# Mutating a nanobody against an RNase III domain-containing protein

The target is an RNase III domain-containing protein from Verrucomicrobiales.

Target sequence: MNRHIDKATEERLRIEAWVGDAILALYVREWILAEEGAINGKLFVEFTSNDFLRRTGNATGVEAEIGRMFKAEGLEAAYAWIEQNLRPRMEERWHTLRRKALR

Starting nanobody, numbered sequentially like the target: EVQLVESGGGLVQTGGSLRLSCTASGSSISDYGLGWYRQVPGTQYELVAGITKGGTANYEDSVKGRFTISRDNAKNTLYLQMNSLKPEDTGMYYCAGYSLKRRRWSWGQGTQVTVSS

In silico complex, binder last:
């Protein structure tokens, strides 16, 4: 039996992802400042792109999880989730990008 | 929390050189990407050069080829070698690093660089 995702559930996910997108953007910007010592807009686009997020899971689903965590537990909890679930892949990607640039 | 102190500024003629130092205490700079910033009074701060935790440097276009940022983690010190100085390089120079854990910048007090014609 095929299950249609009801519109309320779909809209809730989109609202949660809307909030989570902002929290991810804040985390990524702060991480870049800490890692690079400077603003780097190209790196920011890289780590907030759907291509990057899809390496962890569905991009909207990843953002919705961050949004839910922020609403339920606050910014520190959302950041902890990003630290555990996205940061390792951010670091892997960052090292790859920096190796290519050094060539 | 890291404390940063700049030194090495001064008055120099156009074409001259200066070497700025930024000495850190309270934490190792190995935990930080770091940057040099400058401000002419009445203007916004601008990035001059940044250096990653791993030592990769990036430069503002107007200083590229003339300035070199470097770090010596063993001495807990960040440097900016400034060559071929121009009057437009005049300003207060600050070093800064961002702590993700504290979610805040640490800034030094600044060192004045004045380049005369």
């Amino acid at each position: 039996m095929n299950r249609h995702i009801d519109k309320a559930t779909e809209e809730r996910l989109r609202i949660e992802a809307w909030v989570g997108d902002a929290i991810l953007a804040l985390y990524v910007r702060e991480w870049i400042l800490a890692e690079e010592g400077a603003i780097n807009g190209k790196l920011f686009v890289e780590f907030t792109s759907n291509d990057f997020l899809r390496r962890t899971g569905n991009a909207t689903g990843v953002e919705a999880e961050i949004g839910r965590m922020f609403k339920a537990e606050g910014l520190e909890a959302a950041y902890a989730w990003i630290e555990q679930n996205l940061r390792p892949r951010m670091e892997e990607r960052w090292h790859t990008l920096r190796r290519k640039a050094l060539r | 929390e890291v404390q940063l102190v700049e030194s090495g500024g001064g008055l120099v003629q156009t074409g001259g050189s200066l070497r700025l130092s930024c000495t850190a205490s309270g934490s190792s700079i190995s935990d930080y990407g770091l940057g040099w910033y400058r401000q002419v009074p009445g203007t916004q701060y601008e990035l001059v050069a940044g250096i990653t935790k791993g030592g990769t440097a990036n430069y503002e276009d107007s200083v590229k080829g003339r300035f070199t940022i470097s770090r010596d983690n063993a001495k807990n010190t960040l440097y900016l070698q400034m060559n071929s100085l121009k009057p437009e390089d005049t300003g207060m120079y600050y070093c800064a690093g961002y702590s993700l854990k504290r979610r805040r910048w640490s800034w030094g007090q600044g060192t004045q660089v004045t380049v005369s014609s």

All structures and effects on binding described here are computed predictions, not laboratory measurements.

## Round 1

Do G33S, L100K and W105L together raise, lower or preserve binding to the target?

Prediction: They lower it sharply, and no reliable complex emerges. In the starting design, which remains the template, binder Gly33 in CDR1 makes a backbone-to-backbone hydrogen bond with target Ala34. In CDR3, Leu100 rests against target Tyr27, Glu30 and Trp31, and Trp105 against target Leu33. Lysine may suit that largely aromatic patch poorly, but any of the mutations could be responsible.

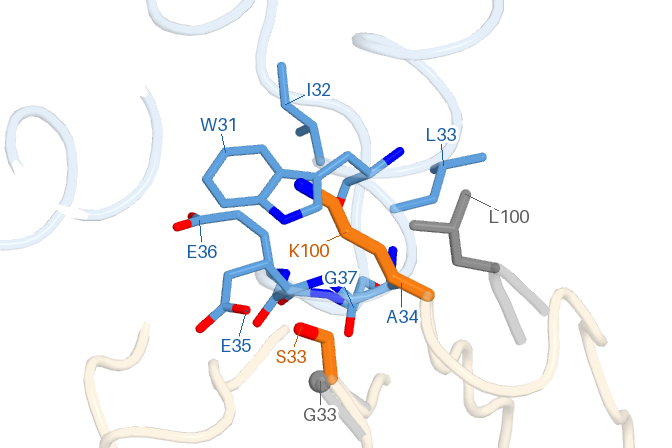
L100K and G33S are overlaid on the template pose near target Trp31 and Ala34, with old side chains gray, new ones orange and target residues blue. Only one of the repeated predictions is pictured each time, with dashes for its possible hydrogen bonds; some don't hold up in repeat predictions, and the text doesn't count them.

## Round 2

How would binding shift if the binder took on G33S, K53T and A57T?

Prediction: It would likely weaken greatly. The variant finds no dependable placement. Threonine cannot reproduce the salt bridge from binder Lys53 in CDR2 to target Glu35, and serine may crowd the backbone contact with target Ala34. Binder Ala57 has no consistent contact to lose.

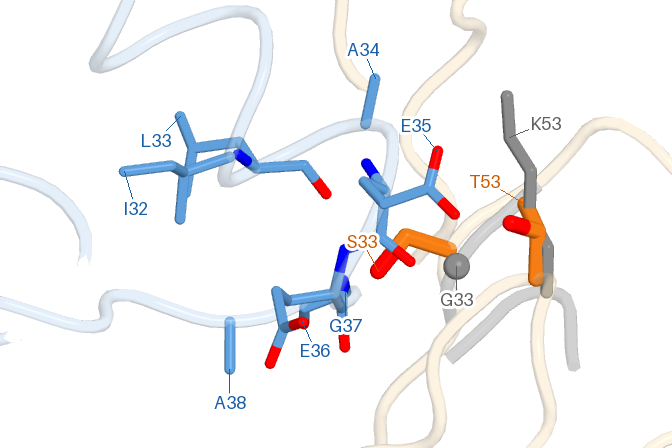
G33S and K53T are overlaid on the template pose beside target Ala34 and Glu35.

## Round 3

Is the combination of G33Y, K53V and W105L neutral for binding?

Prediction: No, it is highly detrimental, leaving the binding mode unresolved. Tyrosine adds bulk beside target Ala34, valine removes the charge paired with target Glu35, and leucine offers target Leu33 less surface. Their separate costs are unknown.

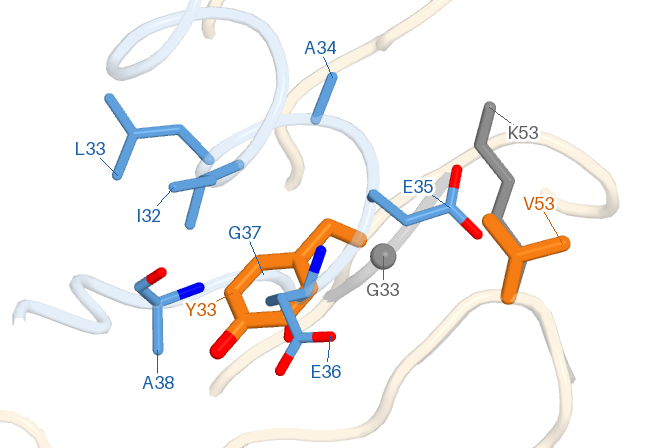
G33Y and K53V are overlaid on the template pose near target Leu33, Ala34 and Glu35.

## Round 4

Does R103H weaken or strengthen the binder's grip on the target?

Prediction: It strengthens it. Binder Arg103 in CDR3 lies against target Glu30 and Tyr79. Histidine keeps both contacts and adds hydrogen bonds to target Glu30 and Glu76, perhaps because its compact ring holds polar nitrogens at a better distance from these carboxylates. R103H enters the template.

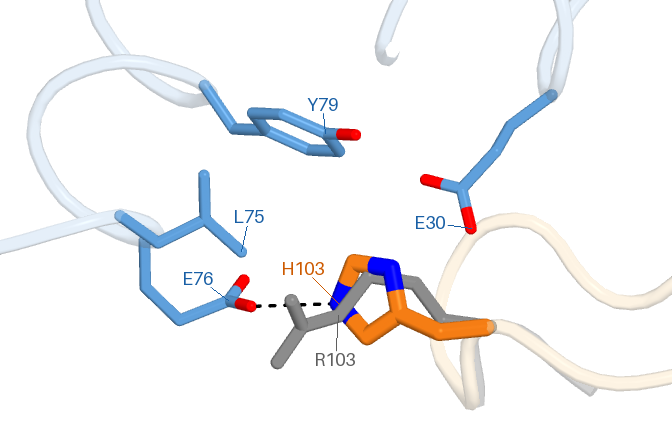
R103H is shown with target Glu30, Glu76 and Tyr79.

## Round 5

Following G33Y, G54R and H103R, how does the binder compare with the template?

Prediction: It binds far worse and cannot be placed with confidence. Reverting binder His103 undoes the previous gain, while tyrosine probably obstructs the approach to target Ala34. Binder Gly54 has no regular partner, so contacts say little about its replacement.

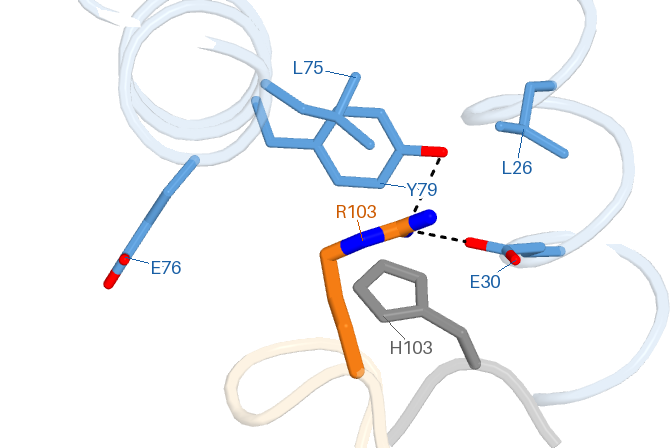
H103R appears beside target Glu30, Glu76 and Tyr79.

## Round 6

Is the variant with G33N, T52R and K53Y an improvement on the template?

Prediction: No, it is a large step backward, with no trustworthy complex. In the template, binder Thr52 sits against target Glu36 and Trp94. Arginine might complement that glutamate's charge yet be too long to fit. The variant also gives up binder Gly33 and the positive charge facing target Glu35.

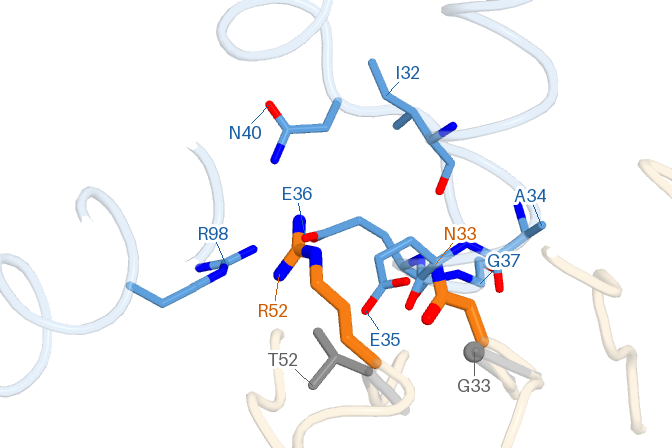
T52R and G33N are overlaid on the template pose near target Ala34, Glu36 and Arg98.

## Round 7

Do L34F, G35L and I51L raise, lower or preserve binding?

Prediction: They lower it severely, and the docking becomes uncertain. Binder Leu34, Gly35 and Ile51 only graze the target's Glu36–Gly37 stretch, so lost contacts hardly explain this. The larger side chains may disturb the nanobody's own packing or crowd the target.

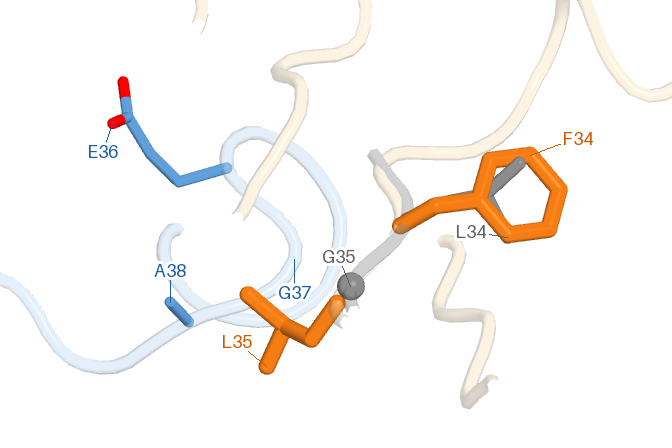
G35L and L34F are overlaid on the template pose near target Glu36, Gly37 and Ala38.

## Round 8

How would binding shift with K53V, H103R and W105L?

Prediction: It would probably fall steeply. No convincing complex forms, even with binder Gly33 intact. The likely cause is some mix of losing the salt bridge to target Glu35, the histidine's hydrogen bonds and the tryptophan's packing against target Leu33 and Gly37.

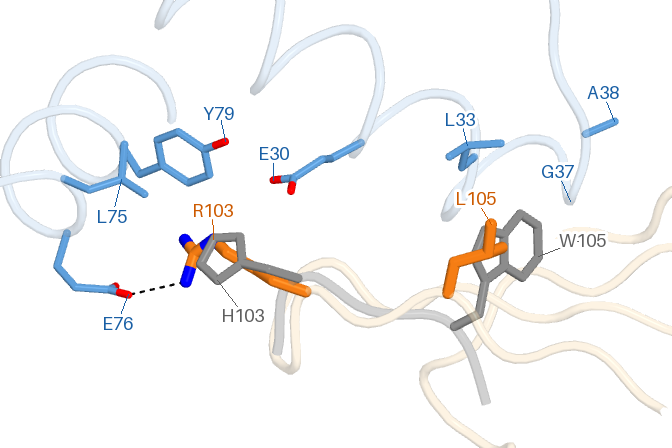
H103R and W105L are shown with target Glu30, Leu33, Gly37 and Tyr79.

## Round 9

Are L34R, Y98H and H103N neutral as far as binding goes?

Prediction: No, they are very damaging, and the binder has no settled position. In the template, binder Tyr98 and His103 both hydrogen-bond to target Glu30, and the tyrosine also covers target Leu33 and Ala34. Their shorter replacements may not reach, though a charge in place of binder Leu34 could also disrupt the fold.

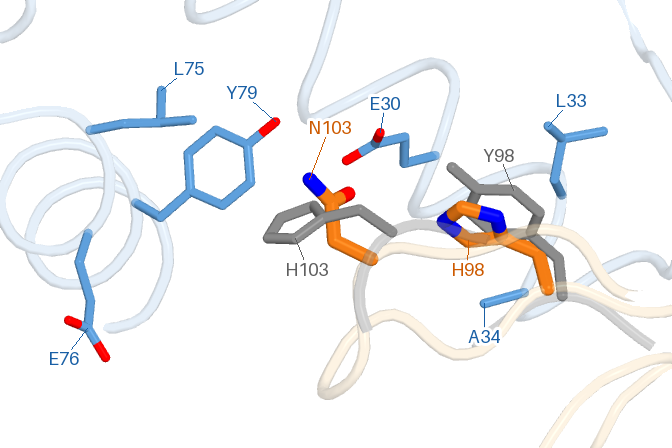
Y98H and H103N appear with target Glu30, Leu33, Ala34 and Tyr79.

## Round 10

Does G33Y alone weaken or strengthen the grip?

Prediction: It weakens it drastically, leaving no well-defined complex. Having no side chain probably lets binder Gly33 come close enough to bond with the backbone of target Ala34, an approach that a ring would block. This mutation could suffice to explain rounds 3 and 5, although its companions there need not be harmless.

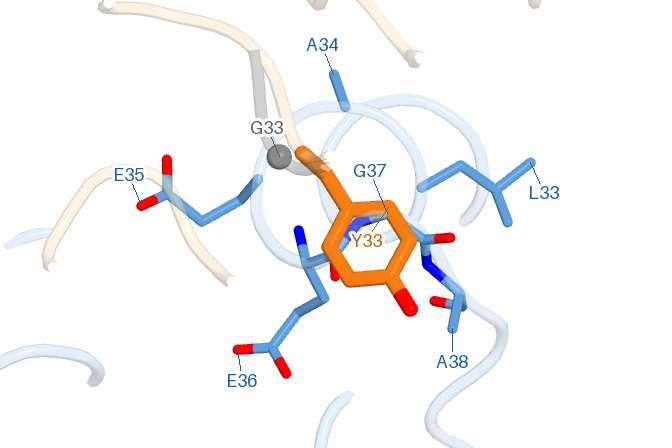
G33Y is overlaid on the template pose beside target Leu33, Ala34 and Gly37.

## Round 11

With G33S, K53S and H103R, how does binding compare with the template's?

Prediction: It is much worse, with no reliable docking. Serine is small, but it still adds a side chain near target Ala34 and cannot replace lysine's charge opposite target Glu35. The histidine favored in round 4 is also gone, so no single cause stands out.

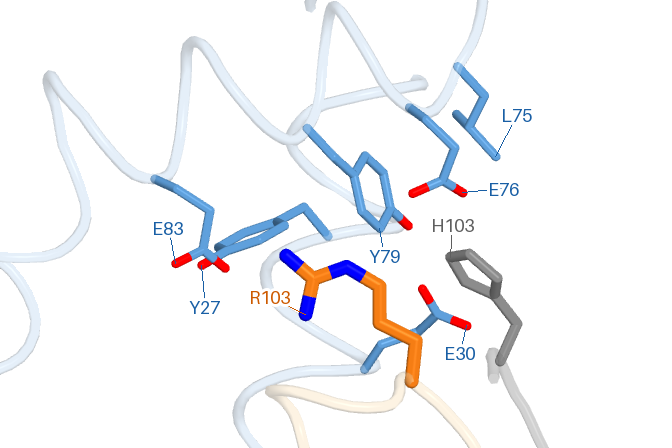
H103R is overlaid on the template pose near target Glu30, Glu76 and Tyr79.

## Round 12

Does the variant with T52G, A57L and L100F improve on the template?

Prediction: Yes, it is an improvement. Binder Gly52 gives up threonine's packing against target Glu36 and Trp94 and only skims target residues 34–37. The backbone of binder Leu57 now hydrogen-bonds to target Arg98. Binder Phe100 meets the same target residues as leucine (Tyr27, Glu30, Trp31 and Tyr79), and its ring may better suit their aromatic character.

CDR2 appears to reseat. Binder Lys53 switches its backbone hydrogen bond from target Glu35 to Ala34, binder Thr56 meets target Arg98, and binder Asn58 bonds to the backbone of target Glu36. Binder Gly33 and Tyr37 lose their hydrogen bonds to target Ala34 and Gly37. All three mutations join the template, with the credit undivided.

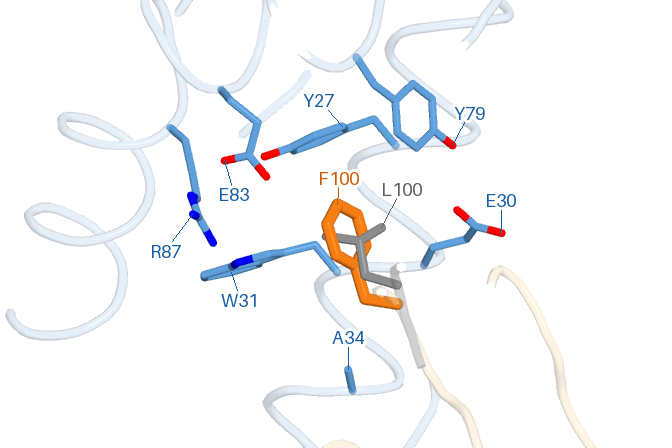
L100F is shown among target Tyr27, Glu30, Trp31 and Tyr79.

## Round 13

Does G52T raise, lower or preserve binding?

Prediction: It lowers it greatly, and the complex becomes uncertain. Earlier templates accommodate binder Thr52, so the preference depends on context. The reseated CDR2 probably runs too close to target residues 34–37 to admit a branched side chain.

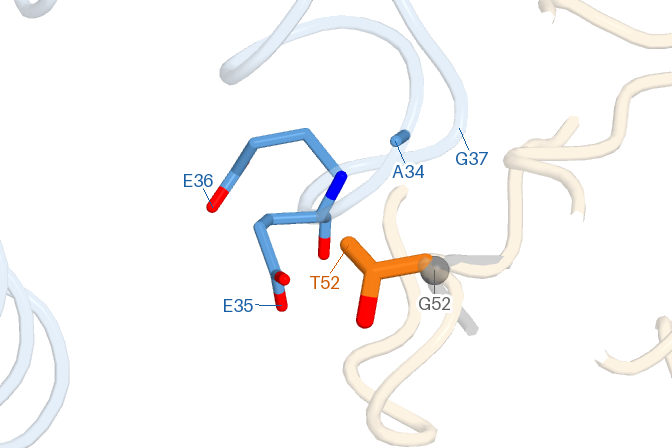
G52T is overlaid on the template pose beside target Ala34, Glu35, Glu36 and Gly37.

## Round 14

How would binding shift if the binder took on K53Y alone?

Prediction: It would likely weaken a great deal. Binder Tyr53 keeps the backbone bond to target Ala34 and lies against target Ala34 and Glu35, but a hydrogen bond replaces the salt bridge to that glutamate. Binder Tyr98 gains packing and a hydrogen bond with target Glu30, without making up the loss. Positive charge at binder position 53 therefore seems important.

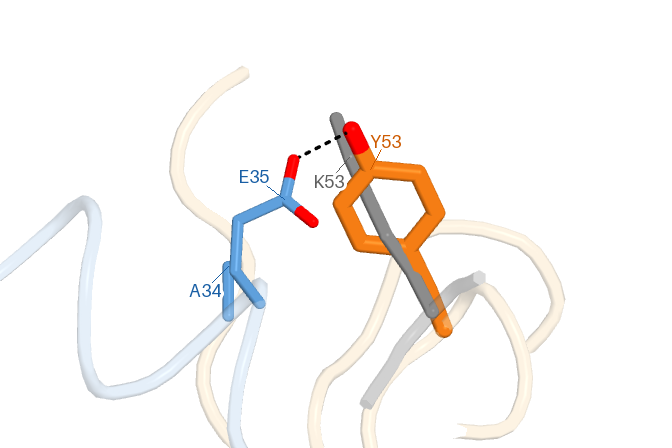
K53Y appears with target Ala34 and Glu35.

## Round 15

Is the set L34I, G50A and K53R neutral for binding?

Prediction: No, it is detrimental. Binder Ile34 brushes target Gly37 as leucine does, while binder Ala50 turns a glancing contact with that glycine into packing. Binder Arg53 keeps lysine's bonds and adds packing against target Ala34, but nears the like charge of target Arg87. Binder Tyr98 again gains its bond to target Glu30. Repulsion or altered packing inside the nanobody might be responsible; the contacts do not settle it.

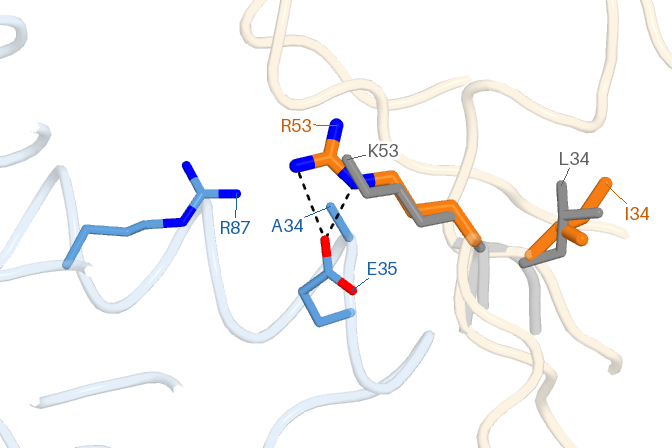
K53R and L34I are shown with target Ala34, Glu35 and Arg87.

## Round 16

Does H103R by itself weaken or strengthen the grip?

Prediction: It weakens it. Arginine stays against target Tyr79 and forms a salt bridge with target Glu76, but loses histidine's hydrogen bond and packing with target Glu30. Added contacts from binder Tyr98 and Trp105, to target Glu30 and Leu33 respectively, do not compensate. As in round 4, histidine's fit seems to matter more than a full positive charge.

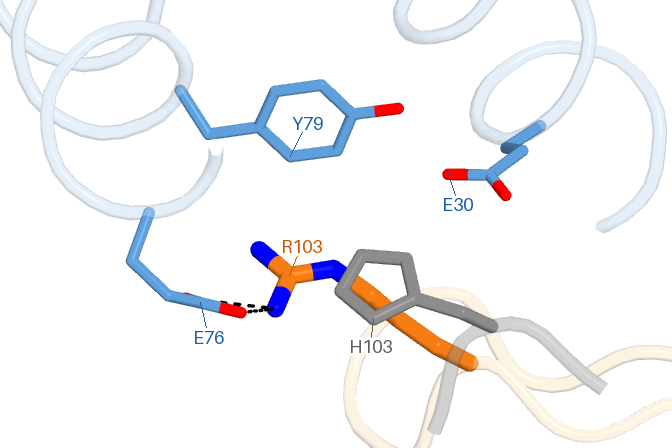
H103R is drawn with target Glu30, Glu76 and Tyr79.

## Round 17

Following G33E, G52E and N58Y, how does the binder compare with the template?

Prediction: It binds far worse, with no credible placement. Glutamates replace two glycines near the target's acidic Glu35 and Glu36, plausibly causing both crowding and repulsion. Tyrosine may also forfeit the hydrogen bonds from binder Asn58 to target Glu36 and Arg98.

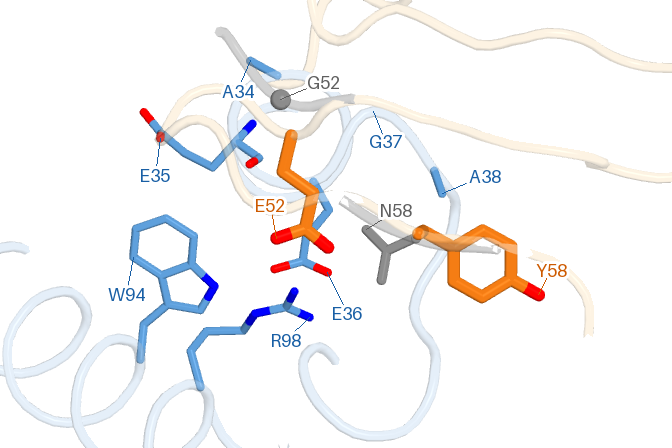
N58Y and G52E are overlaid on the template pose near target Glu35, Glu36, Trp94 and Arg98.

## Round 18

Is the variant with G50A, K53R and W105Q an improvement on the template?

Prediction: Yes, it binds better, and it becomes the template. As in round 15, binder Ala50 rests on target Gly37, binder Arg53 pairs with target Glu35 despite nearby Arg87, and binder Tyr98 bonds to target Glu30. Neither tryptophan nor glutamine at binder position 105 touches the target consistently. The difference from round 15 lies in keeping binder Leu34, adding Gln105 or both, and the contacts do not explain it.

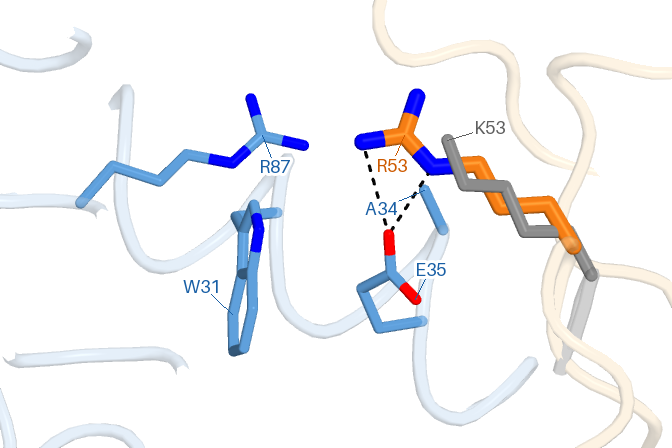
K53R is shown with target Trp31, Ala34, Glu35 and Arg87.

## What the target wants from a binder

The best design comes from round 18. It carries G50A, T52G, K53R, A57L, L100F, R103H and W105Q, and is predicted to bind far better than the start, through a confidently modelled interface.

Final sequence: EVQLVESGGGLVQTGGSLRLSCTASGSSISDYGLGWYRQVPGTQYELVAAIGRGGTLNYEDSVKGRFTISRDNAKNTLYLQMNSLKPEDTGMYYCAGYSFKRHRQSWGQGTQVTVSS

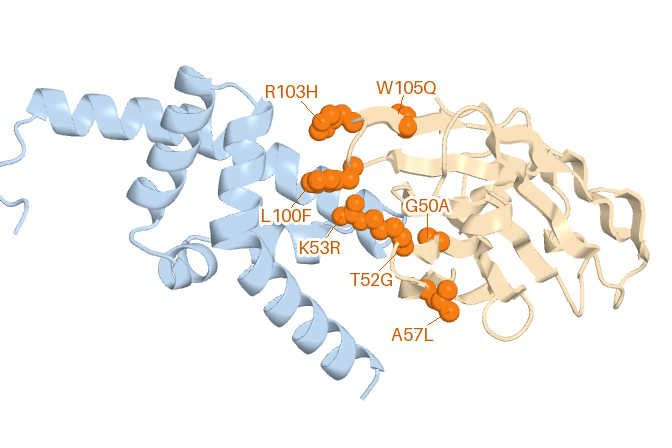
The whole final complex shows the target in pale blue and the binder in pale orange, with side chains changed from the start as orange spheres.

In CDR3, the predictions favor rings around target Glu30. Binder Tyr98 and His103 hydrogen-bond to it, while hydrophobic Phe100 lies among target Tyr27, Trp31 and Tyr79.

In CDR2, they favor glycine at position 52 and lysine or arginine at 53, opposite target Glu35. Binder Asn58 supplies hydrogen bonds to target Glu36 and Arg98, binder Thr56 rests against target Trp94 and Arg98, and the backbone of binder Leu57 bonds to that same arginine. The binder's nonpolar Ala50 and framework Leu47 cover target Gly37 and Ala38.

The predictions disfavor tyrosine at binder positions 33 and 53, arginine at 103, and threonine at 52 once CDR2 has reseated. Every variant replacing binder Gly33 or Leu34 fares worse, though mostly alongside other mutations, so keeping both is the safer choice.